# Shaping a nanobody against a MepB domain protein

The target is a MepB domain-containing protein from Bacteroidota, possibly one domain of a longer chain.

Target sequence: METSTIWSANTIHKDLLEAKEQLYDTCNLDCTQPIAEAESADYGAYTFKINKQAVVYRVAKITPTKVGQFVTLWKRSEKGPIAPFEITDDIDLFIVSTRNDSHFGQFIFPKSVLHQKGILSDDKKEGKRAIRVYPPWDNTTSKQAQKTQQWQLDYFVTIPSDKPADLDLIKKLIP

Starting nanobody: EVQLVESGGGVVQPGGSLRLSCVASRIDFEDSFMAWYRQTPGNQRDWLATINNDGTTYYADSVKGRFTVSRDNAKNTVYLQMNSLRPEDTALYYCRDENNNYWGQGTLVTVSS

Structure prediction before any mutation:
């Protein structure tokens, strides 16, 4: 089994560093050095690989007027407008960290799930440039938010992981 | 029943200024990515500017420095301030909700001497 890569910590968002130490290393996942994206630094934007799967990483933000946490999820193509990610992009996983004062965790979304939910573009339909995520500690009240939270939580892992089911989920999502 | 309604178009001389407005109804405006596009006859719509929900802005090179996009979430309104207008800025200007692919009907800007 290959040893985990030691990351240069000086330029990496603290939430990603915590996820590496408390989840990825604990699960013996092989992580490459994160590369910061040129834009979206406010959302902790990085790319890297976990077990040779390509990852786009983001950190969600709490906003003052709505339940859930907001995160941008877009790319910049050439000199054109910001655009949604596409199902054909060379990306396997989209990871979104969430935090409040007392809780921390991640959504680990396979590209196929985000495509099924209309978030990634394909030849027929344009996806989205931002989404709202609902970790388990956010109390959703609208039917739309509750339905969204329900499917999103299938991909959520608390950090540090305190459940055997989280480890099973990690092995399923990151073979 | 989503509506995006642009206004503020008109006729202006080269070098002049105009401010366009787009009022949105029945959308989740505070989470929206709002954008401005323009179109001349026989051409595709050209992207001009986008403003994220948090106020971060992005501009096409052709308008950077001359156009400013802004938003007022209390009024469900996005603005495009257009300065130093040129004849090639003559177009039908559209507002767009980028995440949900809703378009307004457009407001005409004519820049002529």

The target's site combines nonpolar side chains (Phe70, Trp74, Ile82, Ala130) with charged ones, including Lys66, Glu126, Lys128 and Arg129. Numbering is sequential along each chain rather than by an antibody scheme, and every replacement is in the binder. All structures and binding effects here are inferred by computation, not measured. Each mutant is built from, and compared with, the best design so far: the incumbent.

## p.Tyr58Pro

Q: Binder Tyr58, in CDR2, rests against target Trp74. What does proline do here?

A: It is expected to reduce affinity, so the starting design stays. Pro58 loses Trp74 and only grazes target Arg76, suggesting that the aromatic ring supplies useful packing.

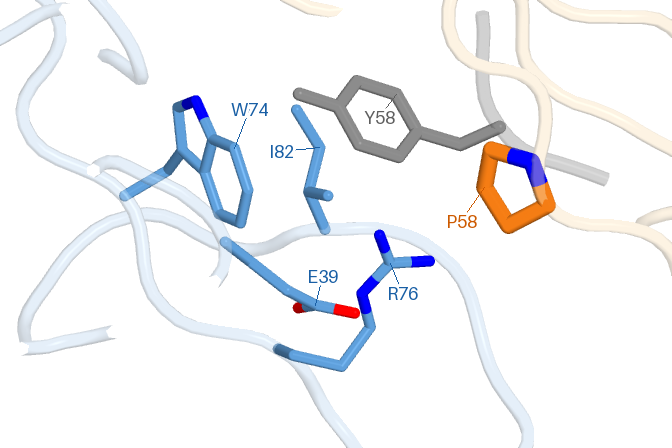
Replacement p.Tyr58Pro, with the old side chain gray, the new one orange, and target Glu39, Trp74, Arg76 and Ile82 blue. Only one of the repeated predictions is pictured each time, with dashes for its possible hydrogen bonds; a bond that most other predictions lack is treated as absent in the text.

## p.Glu98Asp and p.Asn100Gly

Q: In CDR3, Glu98 meets target Arg129 through packing, a salt bridge and a backbone hydrogen bond, while Asn100 hydrogen-bonds to target Lys128. What if both shrink?

A: Predicted affinity is about the same, and neither replacement is kept. Asp98 gives up only the salt bridge, and Gly100 has no stable partner. The lost interactions may be worth little, as is common where water competes.

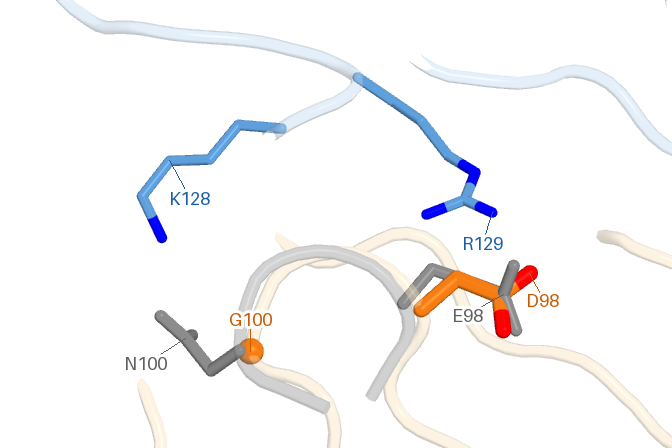
Replacements p.Glu98Asp and p.Asn100Gly beside target Lys128 and Arg129.

## p.Asp28Ser and p.Tyr58Phe

Q: Asp28 in CDR1 forms a salt bridge with target Lys66, and Tyr58 lies against target Trp74. How do serine and phenylalanine compare?

A: Little change in affinity is expected, so the incumbent remains. Ser28 hydrogen-bonds to Lys66, and Phe58 contacts target Trp74 and Ile82. Neither the charge nor the tyrosine hydroxyl seems essential, although opposing effects could cancel.

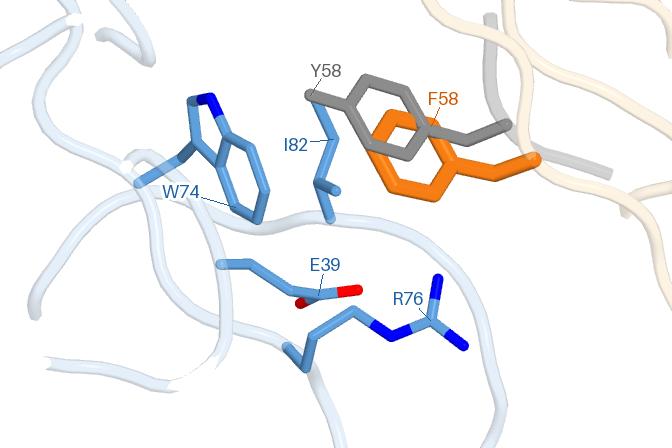
Replacement p.Tyr58Phe among target Glu39, Trp74, Arg76 and Ile82.

## p.Phe33Leu

Q: Phe33 in CDR1 presses against target Phe70, Ile82, Arg129 and Ala130. What happens with the smaller leucine?

A: This mutant is expected to enhance affinity and becomes the incumbent. Leu33 only brushes those residues, but binder Thr50 now reaches target Ile82, and binder Asp54 forms a salt bridge with target Lys61. Removing the ring may let CDR2 settle closer.

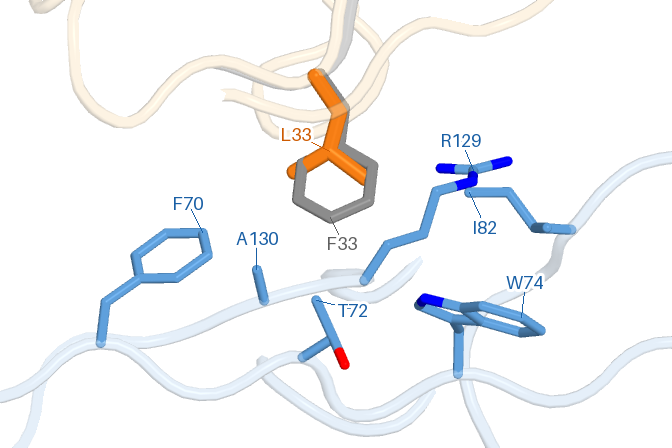
Replacement p.Phe33Leu with target Phe70, Ile82, Arg129 and Ala130.

## p.Asn52Tyr and p.Tyr58Arg

Q: In CDR2, Asn52 skims target Tyr43, Phe70 and Thr72, while Tyr58 leans on target Trp74. What follows from a ring at 52 and a charge at 58?

A: The pair is expected to reduce affinity and is dropped. Tyr52 meets Trp74 and hydrogen-bonds to target Glu39. Arg58 touches target Ile82 and bonds to the target backbone at Ser77 and Gly80. However, binder Thr50 and Asp54 lose their recent contacts, and the new polar bonds may not repay that cost.

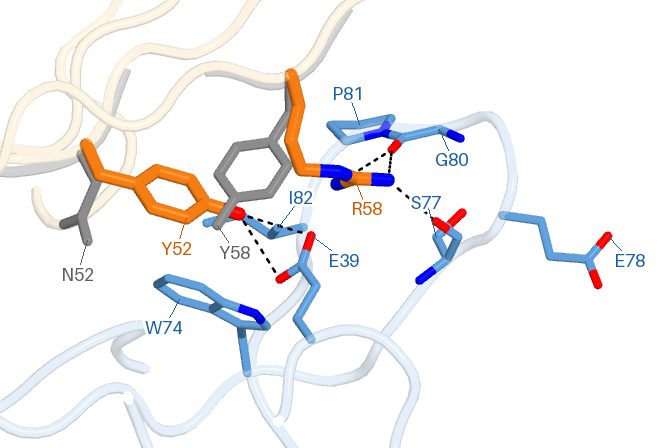
Replacements p.Asn52Tyr and p.Tyr58Arg near target Glu39, Trp74, Ser77, Gly80 and Ile82.

## p.Asn52Leu and p.Tyr58Phe

Q: Binder Asn52 still makes only glancing contacts, and Tyr58 still meets target Trp74. Suppose both become nonpolar?

A: Enhanced affinity is expected, and both replacements carry forward. Leu52 sits against Trp74, while Phe58 spans target Trp74, Arg76 and Ile82. Better hydrophobic cover probably outweighs the loss of binder Asp54's salt bridge. Phe58 appeared earlier in a neutral pair, which hints at a role for Leu52 without isolating it.

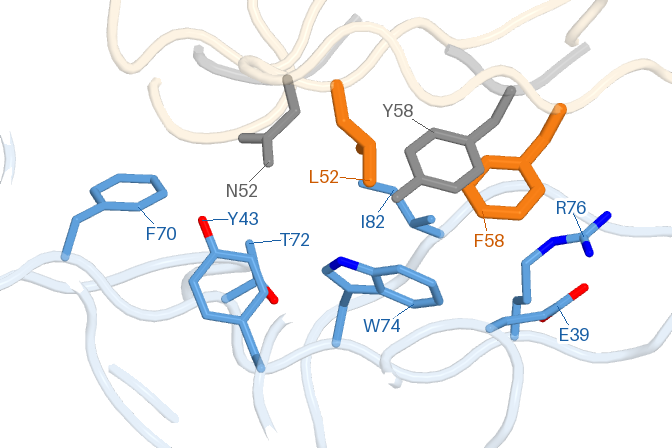
Replacements p.Asn52Leu and p.Tyr58Phe with target Phe70, Trp74, Arg76 and Ile82.

## p.Leu52Phe and p.Phe58His

Q: Binder Leu52 and Phe58 share target Trp74, with Phe58 also touching target Arg76 and Ile82. How does a bulkier 52 fare with a more polar 58?

A: Together they are expected to reduce affinity, leaving the incumbent in place. Phe52 contacts target Thr72, Trp74 and Ile82, while His58 keeps Trp74 and Ile82 and hydrogen-bonds to Arg76. These contacts do not explain the decline.

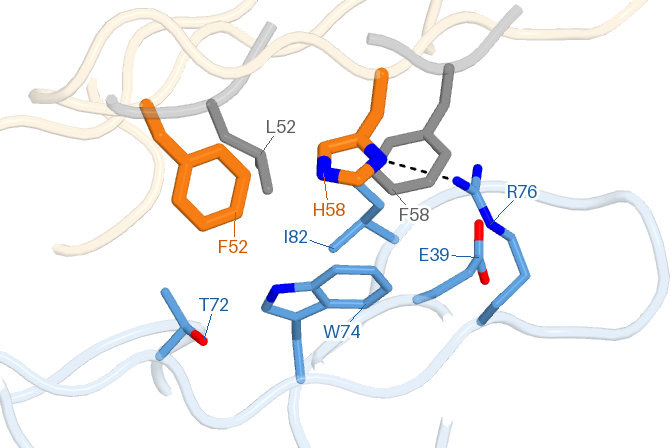
Replacements p.Leu52Phe and p.Phe58His beside target Thr72, Trp74, Arg76 and Ile82.

## p.Asp54Met and p.Asn101His

Q: Asp54 in CDR2 now lies near target Asp42, and Asn101 in CDR3 just reaches target Glu126. What do methionine and histidine bring?

A: They are expected to enhance affinity, and this mutant takes over as incumbent. Met54 lies against target Lys61. His101 rests on Glu126 and hydrogen-bonds to the backbone of target Gly127, while binder Asn53 gains a hydrogen bond to target Tyr43. Relief of charge repulsion and the added contacts may both contribute.

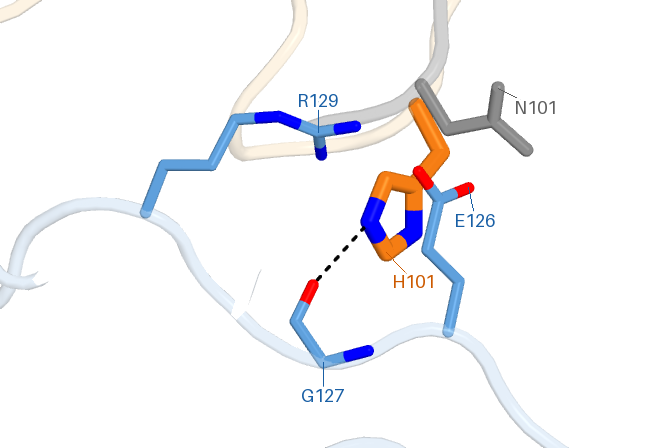
Replacement p.Asn101His next to target Glu126, Gly127 and Arg129.

## p.Asn53Ser and p.Asn99Ile

Q: Asn53 in CDR2 bonds to target Tyr43 and touches target Phe70. Asn99 in CDR3 contacts target Lys128 and Ala130 and hydrogen-bonds to the target backbone at Arg129 and Ala130. What if both amides go?

A: A large reduction in affinity is expected, so both asparagines stay. Ser53 hardly reaches its neighbors, and Ile99 makes only nonpolar contact with Phe70 and Ala130. Lost hydrogen bonds at either position are the likely cost.

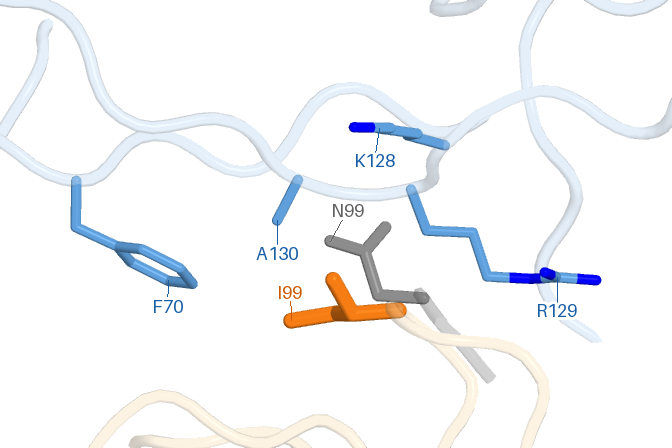
Replacement p.Asn99Ile among target Phe70, Lys128, Arg129 and Ala130.

## p.Leu33His and p.His101Asn

Q: Binder Leu33 now leans on target Arg129, and binder His101 engages target Glu126 and Gly127. What comes of histidine at 33 and a return to asparagine at 101?

A: The mutant is expected to reduce affinity sharply and is set aside. His33 meets target Ile82 instead, and Asn101 retains only faint contact. Binder Asn99 also loses its bonds to the target backbone, so the disturbance appears to spread along CDR3.

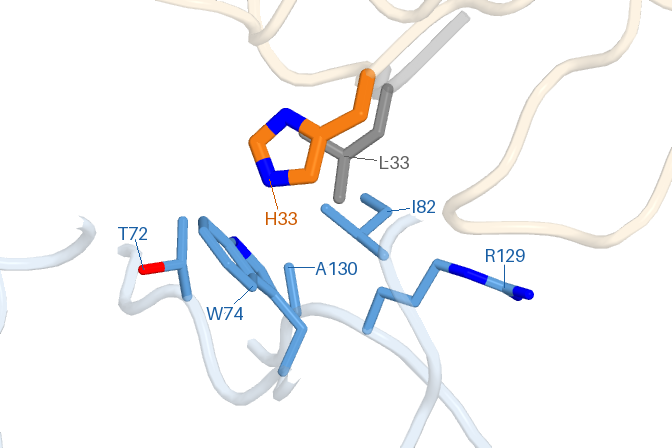
Replacement p.Leu33His with target Trp74, Ile82, Arg129 and Ala130.

## p.Asn53Tyr and p.Glu98Trp

Q: Binder Asn53 contacts target Tyr43 and Phe70, and binder Glu98 lies along target Arg129. How does the interface respond to large aromatics?

A: Expected affinity is greatly reduced, and the incumbent holds. Tyr53 meets target Pro64, while Trp98 meets target Ile82 and Arg129. The nanobody shifts, separating its framework Trp47 from target Gly80 and Pro81, and its Thr50 from Ile82. The original orientation probably cannot accommodate the added bulk.

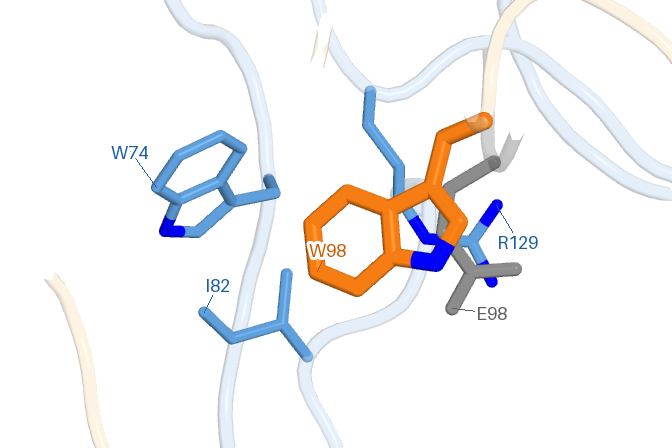
Replacement p.Glu98Trp near target Trp74, Ile82 and Arg129.

## p.Leu33Thr and p.Tyr59Phe

Q: Binder Leu33 rests on target Arg129, while Tyr59 in CDR2 grazes target Lys79. What about threonine and phenylalanine?

A: These are expected to reduce affinity, and neither is adopted. Thr33 only skims target Ile82 and Arg129, and Phe59 brushes target Arg76. Binder Asn53 loses its bond to target Tyr43. Threonine may be too short or polar, though its effect is not isolated.

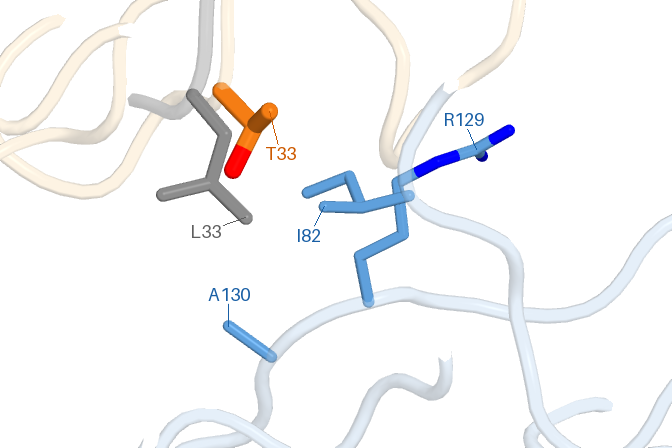
Replacement p.Leu33Thr beside target Ile82, Arg129 and Ala130.

## p.Glu98Trp and p.His101Ser

Q: In CDR3, Glu98 contacts target Arg129, and His101 contacts target Glu126 and Gly127. What if the first grows and the second shrinks?

A: That combination is expected to reduce affinity substantially and is discarded. Trp98 keeps Arg129 and adds target Pro81 and Ile82, but Ser101 has no lasting contact. Binder Trp47 loses target Gly80, and binder Thr50 loses Ile82. Both Trp98 mutants share those losses, suggesting crowding, though removing histidine may also matter.

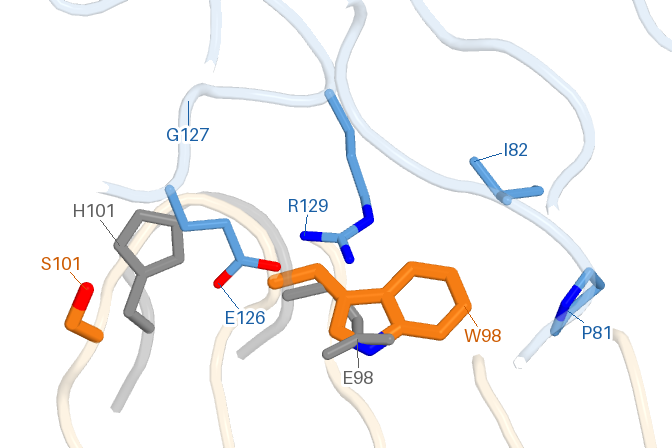
Replacements p.Glu98Trp and p.His101Ser with target Pro81, Ile82, Glu126, Gly127 and Arg129.

## p.Leu33Tyr and p.Leu52Phe

Q: Binder Leu33 touches target Arg129, and binder Leu52 touches target Trp74. What happens when both turn aromatic?

A: Much lower affinity is predicted, so the leucines remain. Tyr33 contacts target Phe70, Ile82, Arg129 and Ala130, and Phe52 contacts Trp74 and Ile82. Binder Thr50 loses its packing and Asn53 its hydrogen bond. As suspected for Phe33, rings here may gain contacts at their neighbors' expense.

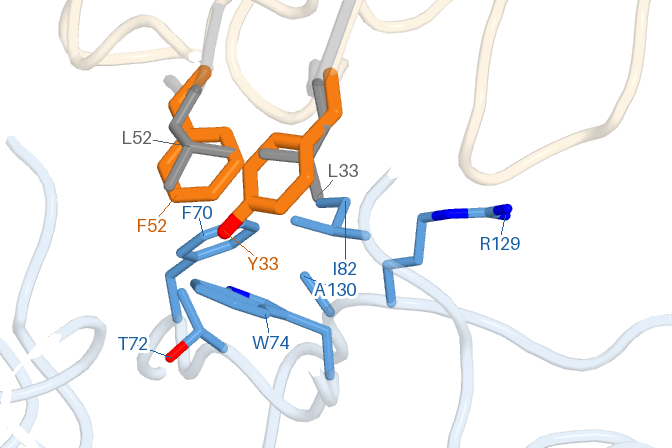
Replacements p.Leu33Tyr and p.Leu52Phe among target Phe70, Trp74, Ile82, Arg129 and Ala130.

## p.Asp28Asn and p.Tyr59Trp

Q: Binder Asp28 lies against target Lys66 in a salt bridge, and binder Tyr59 lightly touches target Lys79. What do asparagine and tryptophan change?

A: Affinity is expected to stay roughly level, and the incumbent is retained. Asn28 still touches Lys66, which loses its salt bridges to binder positions 28 and 31, while Trp59 remains marginal. These contacts appear forgiving.

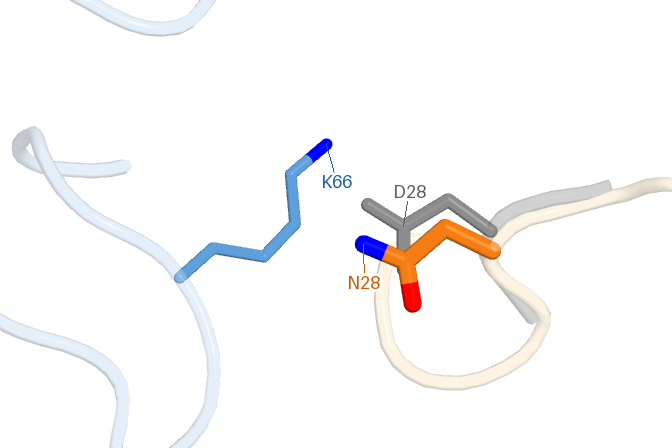
Replacement p.Asp28Asn beside target Lys66.

## What this target wants from a binder

The best design carries p.Phe33Leu, p.Asn52Leu, p.Asp54Met, p.Tyr58Phe and p.Asn101His. Together they are expected to enhance affinity greatly over the start, and the interface is modelled with confidence.

Final sequence: EVQLVESGGGVVQPGGSLRLSCVASRIDFEDSLMAWYRQTPGNQRDWLATILNMGTTFYADSVKGRFTVSRDNAKNTVYLQMNSLRPEDTALYYCRDENNHYWGQGTLVTVSS

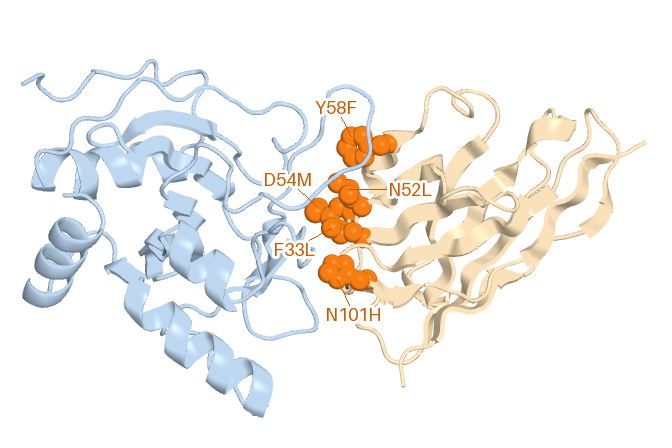
The final complex, with the target pale blue, the binder pale orange, and side chains that differ from the start as orange spheres.

The predictions favor nonpolar side chains of fitting size: leucine at binder positions 33 and 52 and phenylalanine at 58, with Trp47 and Thr50 left in contact with the target's Gly80 to Ile82 stretch. They also favor, as a pair, uncharged Met54 by target Lys61 and His101 by target Glu126.

The preferred polar contacts run from binder Asn99 and His101 to the target backbone, and from binder Asn53 to target Tyr43. Binder Asp31 and Arg96 supply salt bridges but are untested by replacement, while positions 28 and 100 look tolerant.

The predictions argue against phenylalanine at 33 and proline at 58. On the less certain evidence of paired replacements, they also disfavor other rings or threonine at 33, aromatics at 52, arginine or histidine at 58, tryptophan at 98, and giving up Asn53, Asn99 or His101. A side chain that touches more of the target can still lower predicted affinity, so judge it also by what its neighbors keep.